The target is phosphoribosylformylglycinamidine synthase subunit PurS, from Synechococcales.

Target sequence: MPRYQARVLVHLRPSVLDPAGEATRSAASRLGVQGIERLRIGKAVELELEASDEADARQQVELLSDRLLANPVIENWTLELKLS

Starting minibinder sequence: MSEKEIKEKLKEYVELFEKNEGSSIETLKYYSKKAIKLAIEYIELKGSKDEKVQNIYKYLKLLAEYIKTDPTKYQVEDMNEYAVAYAKYLGILQ

Structure prediction before any mutation:
Amino acid sequence: MPRYQARVLVHLRPSVLDPAGEATRSAASRLGVQGIERLRIGKAVELELEASDEADARQQVELLSDRLLANPVIENWTLELKLS
Amino acid sequence: MSEKEIKEKLKEYVELFEKNEGSSIETLKYYSKKAIKLAIEYIELKGSKDEKVQNIYKYLKLLAEYIKTDPTKYQVEDMNEYAVAYAKYLGILQ
Repeated sequence: MPRYQARVLVHLRPSVLDPAGEATRSAASRLGVQGIERLRIGKAVELELEASDEADARQQVELLSDRLLANPVIENWTLELKLS
Repeated sequence: MSEKEIKEKLKEYVELFEKNEGSSIETLKYYSKKAIKLAIEYIELKGSKDEKVQNIYKYLKLLAEYIKTDPTKYQVEDMNEYAVAYAKYLGILQ
């Protein structure tokens, strides 16, 4: 079976206040980096899987992202998928 | 419950969560739910009209409803991290 590499980026929805991002922006300002207008922190989930084709791999990783990796209330995700 | 009592109780539940990472998902859900509910109560007690505080209030209430579903342990841990970060932003935690 072909092997795929997937990267799932999980971020807070744009409308959700990101407290870690706000704290990091404040710390950056104290270090002298004061021009940051917006700072958002997310998570990267990387995995490898065997699947029959790209459509199959995508469907499995999308299911994982929707059901396990993201909190659907406040987070979105994006997927980058490539053949290993 | 007074402001002081809310802060003390929220700190206790956050510490219980952190010390019990190996516990059952039901135990972790309980601690996280209690912390979230206390953060909501704090905002209600203070009565702030600030837009950022109202944003946090909206999403804390949605998180409180989400924990009633069947989240995974990873999702509970992720949610607890947000609850702790919001509590620090609000001045409930150090």

All structures and binding outcomes described here are computed predictions, and none has been measured.

Round 1 tries D78L+Q94N. Binder Asp78, on helix 4, forms a salt bridge with target Lys43 but sits near the like-charged target Glu75, while binder loop residue Gln94 has no stable contact. The variant ranks far worse than the starting design, and no reliable complex is predicted. Placing leucine beside two charges is a plausible cause, though the substitutions are not tested separately.

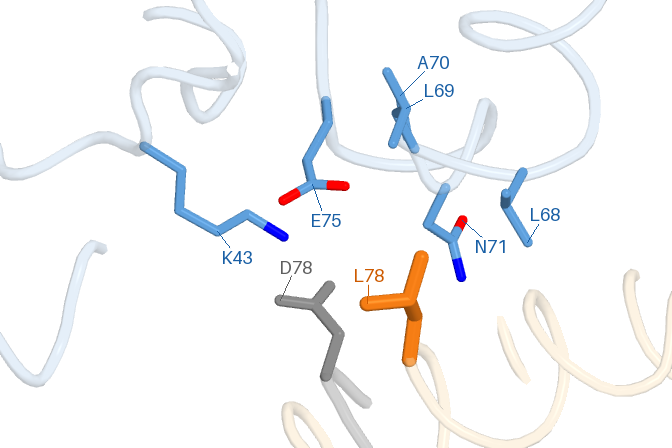
D78L near target Lys43 and Glu75, with the old side chain in gray, the new one in orange and target residues in blue. Dashes in these pictures mark polar contacts in a single prediction; only those that persist from model to model count as bonds in the text.

Round 2 makes Y59F on helix 3, where the tyrosine hydrogen-bonds to target Ser15 and rests against Val16 and Ile74. It ranks worse. Phenylalanine still touches target Ser15 and Val16, but gives up the hydrogen bond and the Ile74 contact, and those uncompensated losses probably explain the drop.

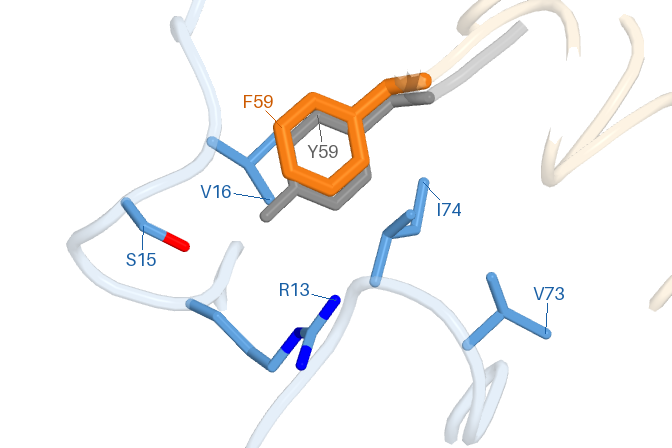
Y59F beside target Ser15, Val16 and Ile74.

Round 3, Y59I+Y74F, replaces the same tyrosine along with binder Tyr74, which leans on target Leu69 from helix 4. The pair ranks better and becomes the best design so far. Binder Ile59 touches only target Val16, while binder Phe74 reaches both Leu68 and Leu69 on the target. A more hydrophobic ring against these leucines may outweigh the contacts lost at position 59, but neither substitution is isolated.

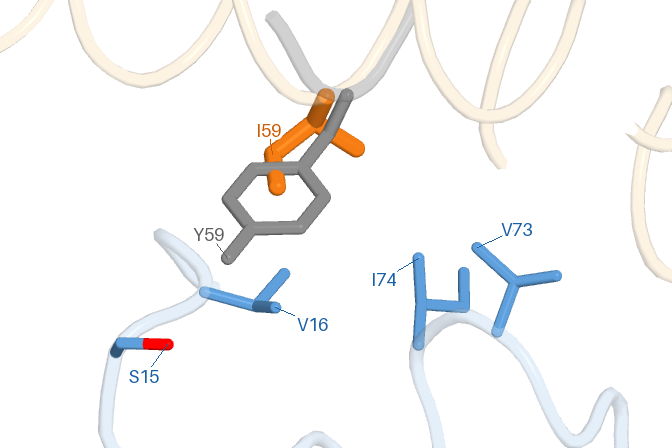
Y59I beside target Ser15, Val16 and Ile74.

Round 4 combines K52I+L63F+A85L. On helix 3, the lysine touches target Leu17 and pairs with Glu22, and the leucine meets target Ile74. The alanine, on helix 4, lies against target Pro19. This design ranks far worse, with no dependable placement on the target. Crowding by larger side chains or loss of the salt bridge could be responsible.

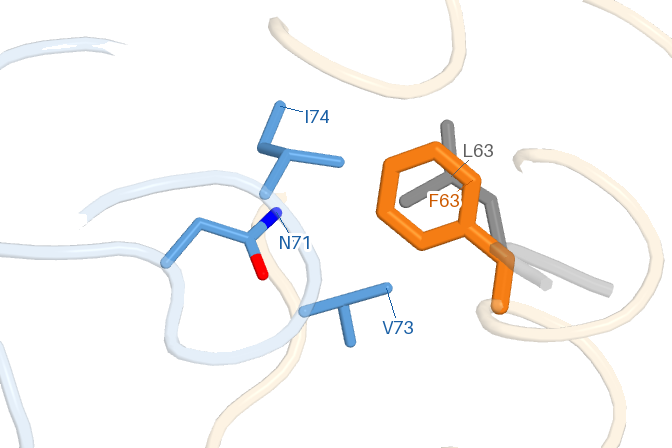
L63F near target Asn71, Val73 and Ile74.

In round 5, L63W+T72E changes the leucine facing target Ile74 and a loop threonine that grazes target Arg67 and Leu68. The result ranks far worse. The tryptophan contacts target Val73 instead, and the glutamate lies on Leu68. Binder Lys52, Tyr66 and Tyr82 lose contacts with target Glu22, Asn71 and Glu75 respectively, so the bulky ring may be unsettling the wider fit.

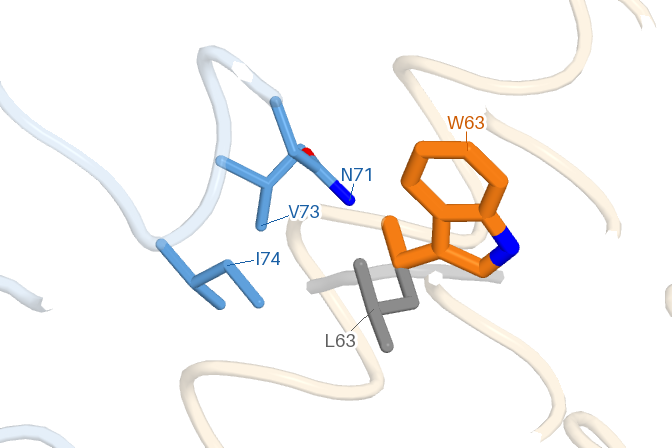
L63W near target Asn71, Val73 and Ile74.

Round 6 tests Y86E. This helix 4 tyrosine hydrogen-bonds to the backbone of target Leu17 and covers Leu17 and Pro19. The substitution ranks far worse and leaves the binding mode unresolved. Glutamate likely suits this spot poorly, since it brings charge to a nonpolar patch and has no ring to cover it.

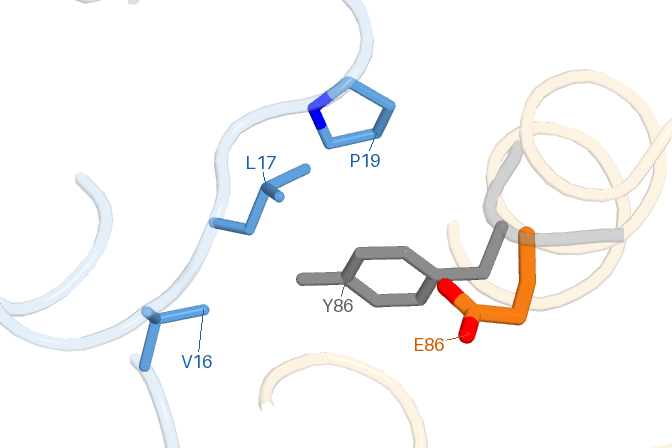
Y86E, overlaid on the earlier design's pose, with target Val16, Leu17 and Pro19.

Round 7 introduces N55K+P71F+Q75R. The helix 3 asparagine hydrogen-bonds to the target backbone at Ser15 and Leu17, the helix 4 glutamine does so at Ala70, and the loop proline has no lasting contact. Together they rank far worse, yielding no trustworthy complex. Long, charged side chains may be unable to reproduce the amides' backbone bonds.

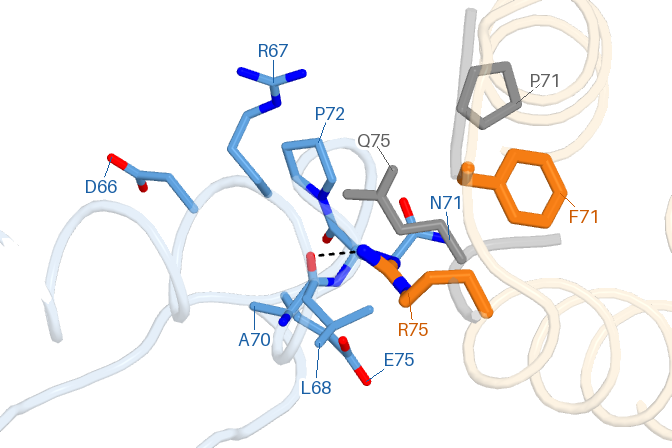
Q75R and P71F near target Arg67, Leu68 and Ala70.

Round 8 makes Y82L on helix 4, where the tyrosine contacts target Leu12, Ile74 and Glu75 and hydrogen-bonds to that glutamate. It ranks better and is carried forward. Leucine settles against target Leu12 and Pro19, although binder Ile56 loses target Leu17 and binder Tyr89 loses target Pro19 and Glu22. A compact nonpolar side chain seems to matter more here than the hydrogen bond.

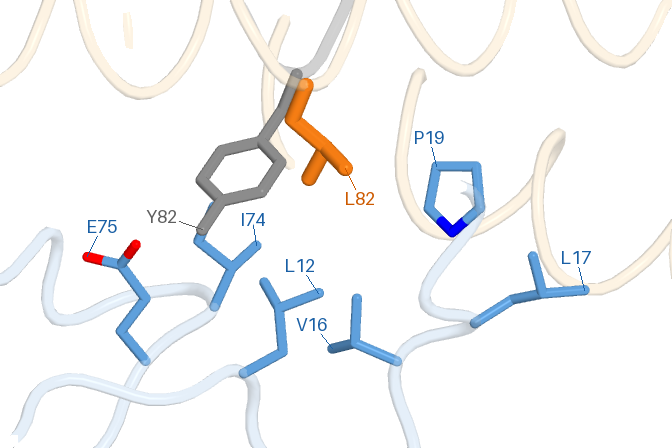
Y82L among target Leu12, Pro19, Ile74 and Glu75.

Round 9 applies I59Y+L63I+Y86W. The outgoing isoleucine touches target Val16, the leucine touches Ile74, and the tyrosine holds Leu17 and Pro19. Against the best design so far, this ranks far worse. The binder shifts: its Tyr59 reaches target Val16 and Ile74, but its Ile63 and Trp86 find no steady partners and its Lys52 lets go of target Leu17 and Glu22. Isoleucine's branching close to the backbone at position 63 could contribute.

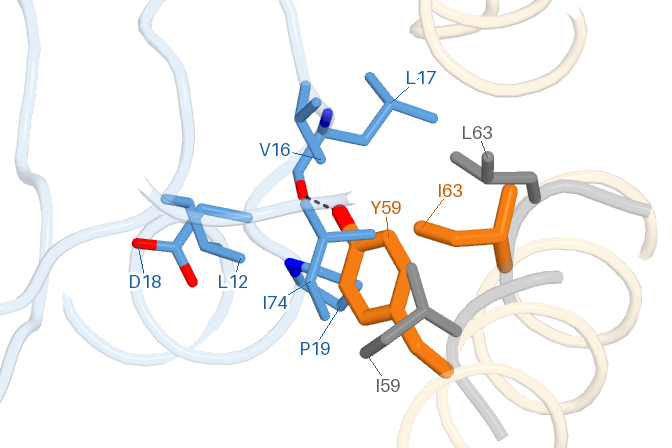
I59Y and L63I, with the old binder overlaid on the new pose, near target Val16, Leu17 and Ile74.

Round 10, L10V+Y86W, pairs a helix 1 leucine that has no regular target contact with the tyrosine over target Leu17 and Pro19. It also ranks far worse. Tryptophan keeps the backbone bond to target Leu17 and touches Val16 and Pro19, while binder Leu82 loses target Pro19. These modest changes do not explain so large a drop, and valine might disturb the binder's own packing.

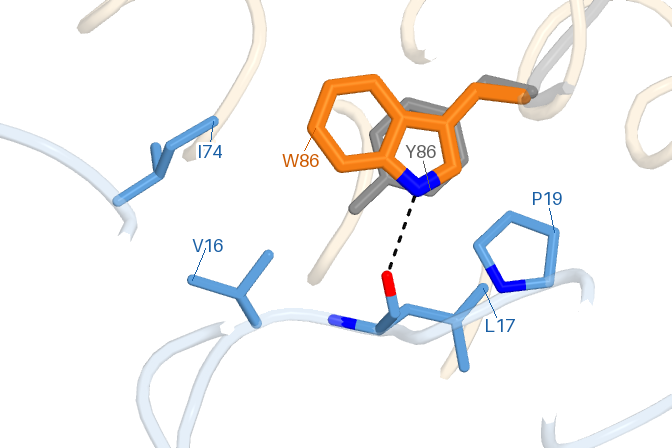
Y86W beside target Val16, Leu17 and Pro19.

Round 11 tries D78E+Y86M, altering the aspartate paired with target Lys43 and the tyrosine bonded to target Leu17. The variant ranks far worse, and its position on the target is uncertain. Methionine cannot replace the hydroxyl's hydrogen bond, and glutamate keeps a negative charge that could repel target Glu75. Either may matter.

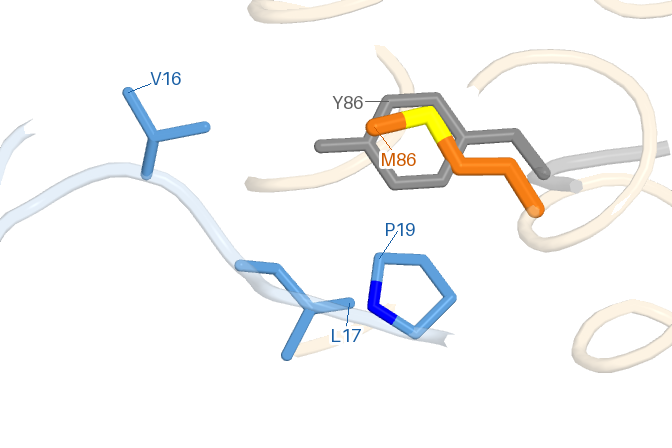
Y86M beside target Val16, Leu17 and Pro19.

Round 12 brings together I59Y+D78N+Y86W, at residues that contact target Val16, Lys43 and the Leu17 and Pro19 patch respectively. This combination ranks better and becomes the best design so far. The tyrosine regains its bond to target Ser15, the asparagine hydrogen-bonds to Lys43, and the tryptophan covers Val16 and Pro19 while bonding to the Leu17 backbone. Binder Ile56 and Leu63 gain contacts with target Leu17 and Val73, and binder Thr72 bonds to the target's Leu68 backbone, though the salt bridge to target Glu22 is lost.

Because I59Y and Y86W also appear in round 9, relief of the repulsion with target Glu75 by D78N is an attractive explanation. The gain can only be assigned to the three together, however.

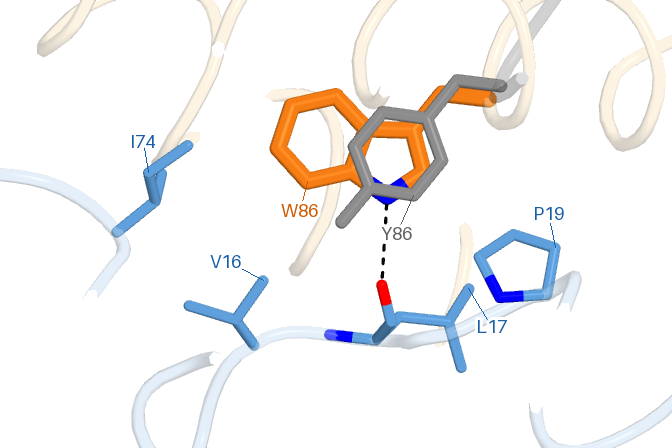
Y86W with target Val16, Leu17, Pro19 and Ile74.

Round 13 makes N78Q+W86Y, changing the asparagine bonded to target Lys43 and the tryptophan over target Val16 and Pro19. The pair ranks worse. Glutamine bonds to both target Lys43 and Glu75, tyrosine resumes its earlier contacts, and the salt bridge to target Glu22 returns. Yet binder Thr72 loses its backbone bond and binder Gln75 its packing against target Leu68 and Ala70, which may outweigh those gains.

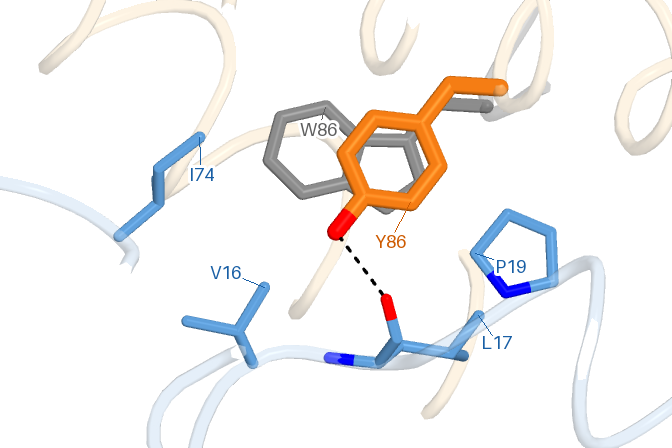
W86Y beside target Val16, Leu17 and Pro19.

Round 14 tests L63F+Q75R+A83L. The leucine lies against target Val73 and Ile74, the glutamine touches target Leu68 and bonds with Ala70 and Asn71, and the helix 4 alanine has no consistent contact. The design ranks far worse, without a credible docked structure. L63F and Q75R each appeared in an earlier large drop, which casts suspicion on both but isolates neither.

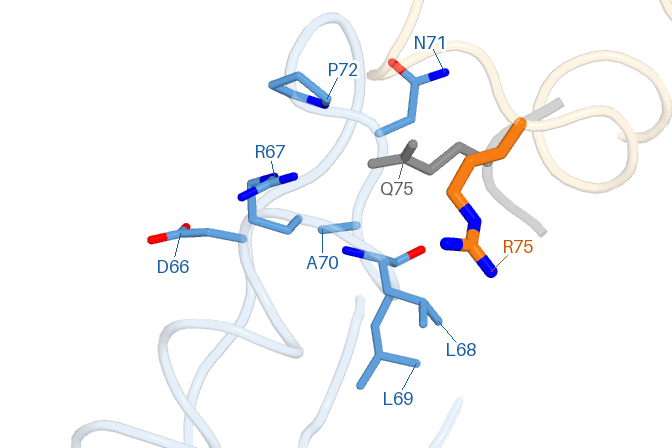
Q75R, overlaid on the earlier design's pose, near target Leu68, Ala70 and Asn71.

In round 15, Y59E+N78D+L82E replaces the tyrosine at target Ser15 and Val16, the asparagine at Lys43 and the leucine at Leu12 and Ile74. It ranks far worse, and no clear binding mode emerges. The added carboxylates probably pay for meeting nonpolar surface and for approaching target Glu75.

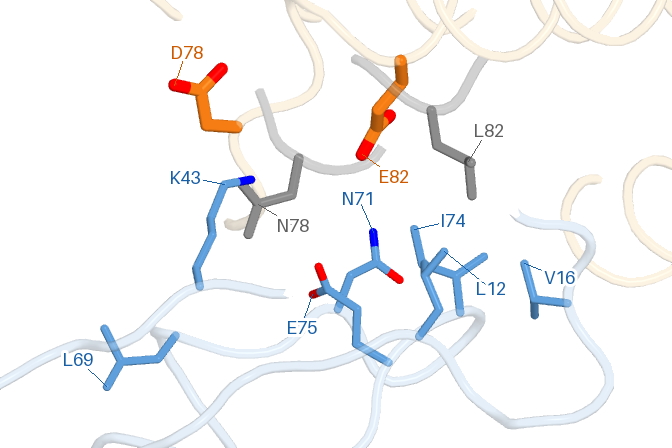
L82E and N78D, overlaid on the earlier design's pose, near target Leu12, Lys43, Ile74 and Glu75.

Round 16 applies F74M+N78D+Y89G along helix 4. The phenylalanine touches target Leu69, the asparagine bonds to Lys43, and the tyrosine covers Leu17 and Pro19. The outcome is a far worse ranking, with no reliable complex. Lost aromatic packing, restored charge repulsion and glycine's tendency to loosen helices are all possible causes.

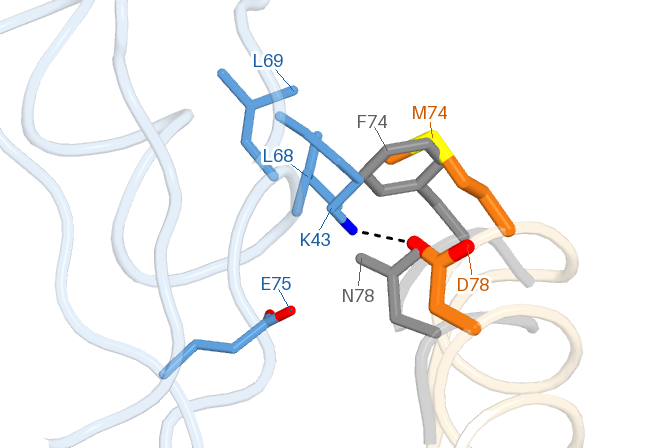
N78D and F74M near target Lys43, Leu68, Leu69 and Glu75.

Round 17 makes E81L at a helix 4 glutamate that forms a salt bridge with target Lys43. This ranks worse. Leucine finds no stable partner, binder Phe74 gains target Leu68, and binder Gln75 loses its packing against target Ala70. The missing charge pair is the simplest explanation.

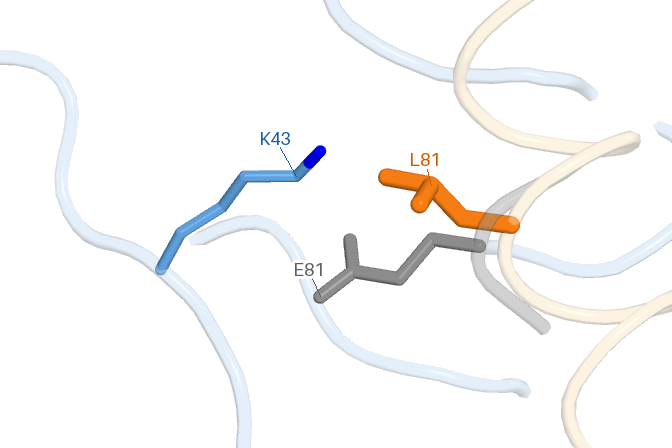
E81L beside target Lys43.

Round 18 tries L82Q, where the leucine rests against target Leu12 and Ile74. The substitution ranks worse. Glutamine touches the same residues, while binder Ala85 loses target Pro19. A polar amide is probably a poorer match for this hydrophobic surface, consistent with leucine also outranking tyrosine here.

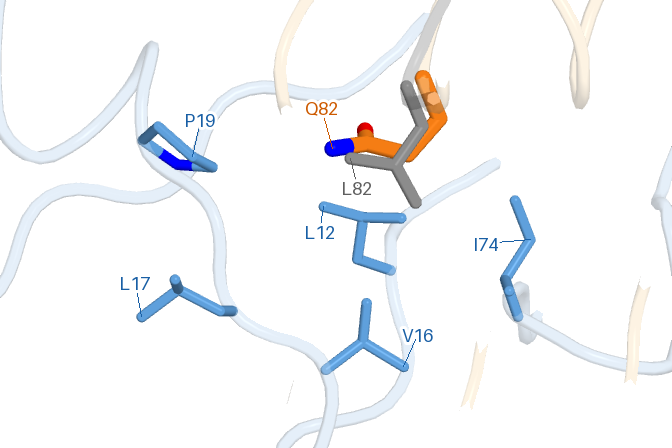
L82Q among target Leu12, Pro19 and Ile74.

The best design overall comes from round 12 and differs from the start by Y74F+D78N+Y82L+Y86W. It ranks far better than the starting design, and its interface is predicted with confidence.

Final sequence: MSEKEIKEKLKEYVELFEKNEGSSIETLKYYSKKAIKLAIEYIELKGSKDEKVQNIYKYLKLLAEYIKTDPTKFQVENMNELAVAWAKYLGILQ

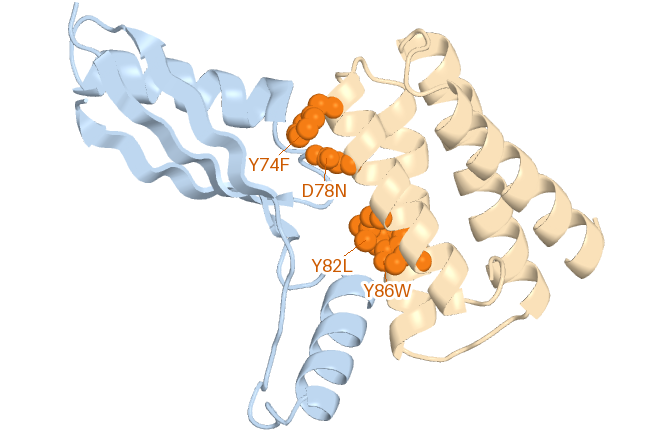
The final complex, with the target in pale blue, the binder in pale orange and side chains that differ from the start as orange spheres.

The predictions favor a binder whose helices 3 and 4 cover the target's hydrophobic stretches, Val16 to Pro19 and Leu68 to Ile74, while hydrogen-bonding to their backbone. On the binder, that means amides at Asn55 and Gln75 for the backbone bonds, tyrosine over phenylalanine at 59, and leucine over tyrosine or glutamine at 82. Binder Leu62, Leu63, Tyr66, Phe74, Ala85 and Tyr89 supply further packing. Position 86 appears to want an aromatic hydrogen-bond donor, although tryptophan ranks better only alongside I59Y+D78N. Facing target Lys43, the favored arrangement is a charged binder Glu81 with a neutral Asn78, which avoids repelling target Glu75.

The predictions disfavor acidic side chains on the nonpolar patches and removal of the binder's Glu81 salt bridge. Every variant that replaces binder Leu63 or puts arginine at 75 ranks far worse, so both changes deserve caution, though each comes only in combination with other substitutions.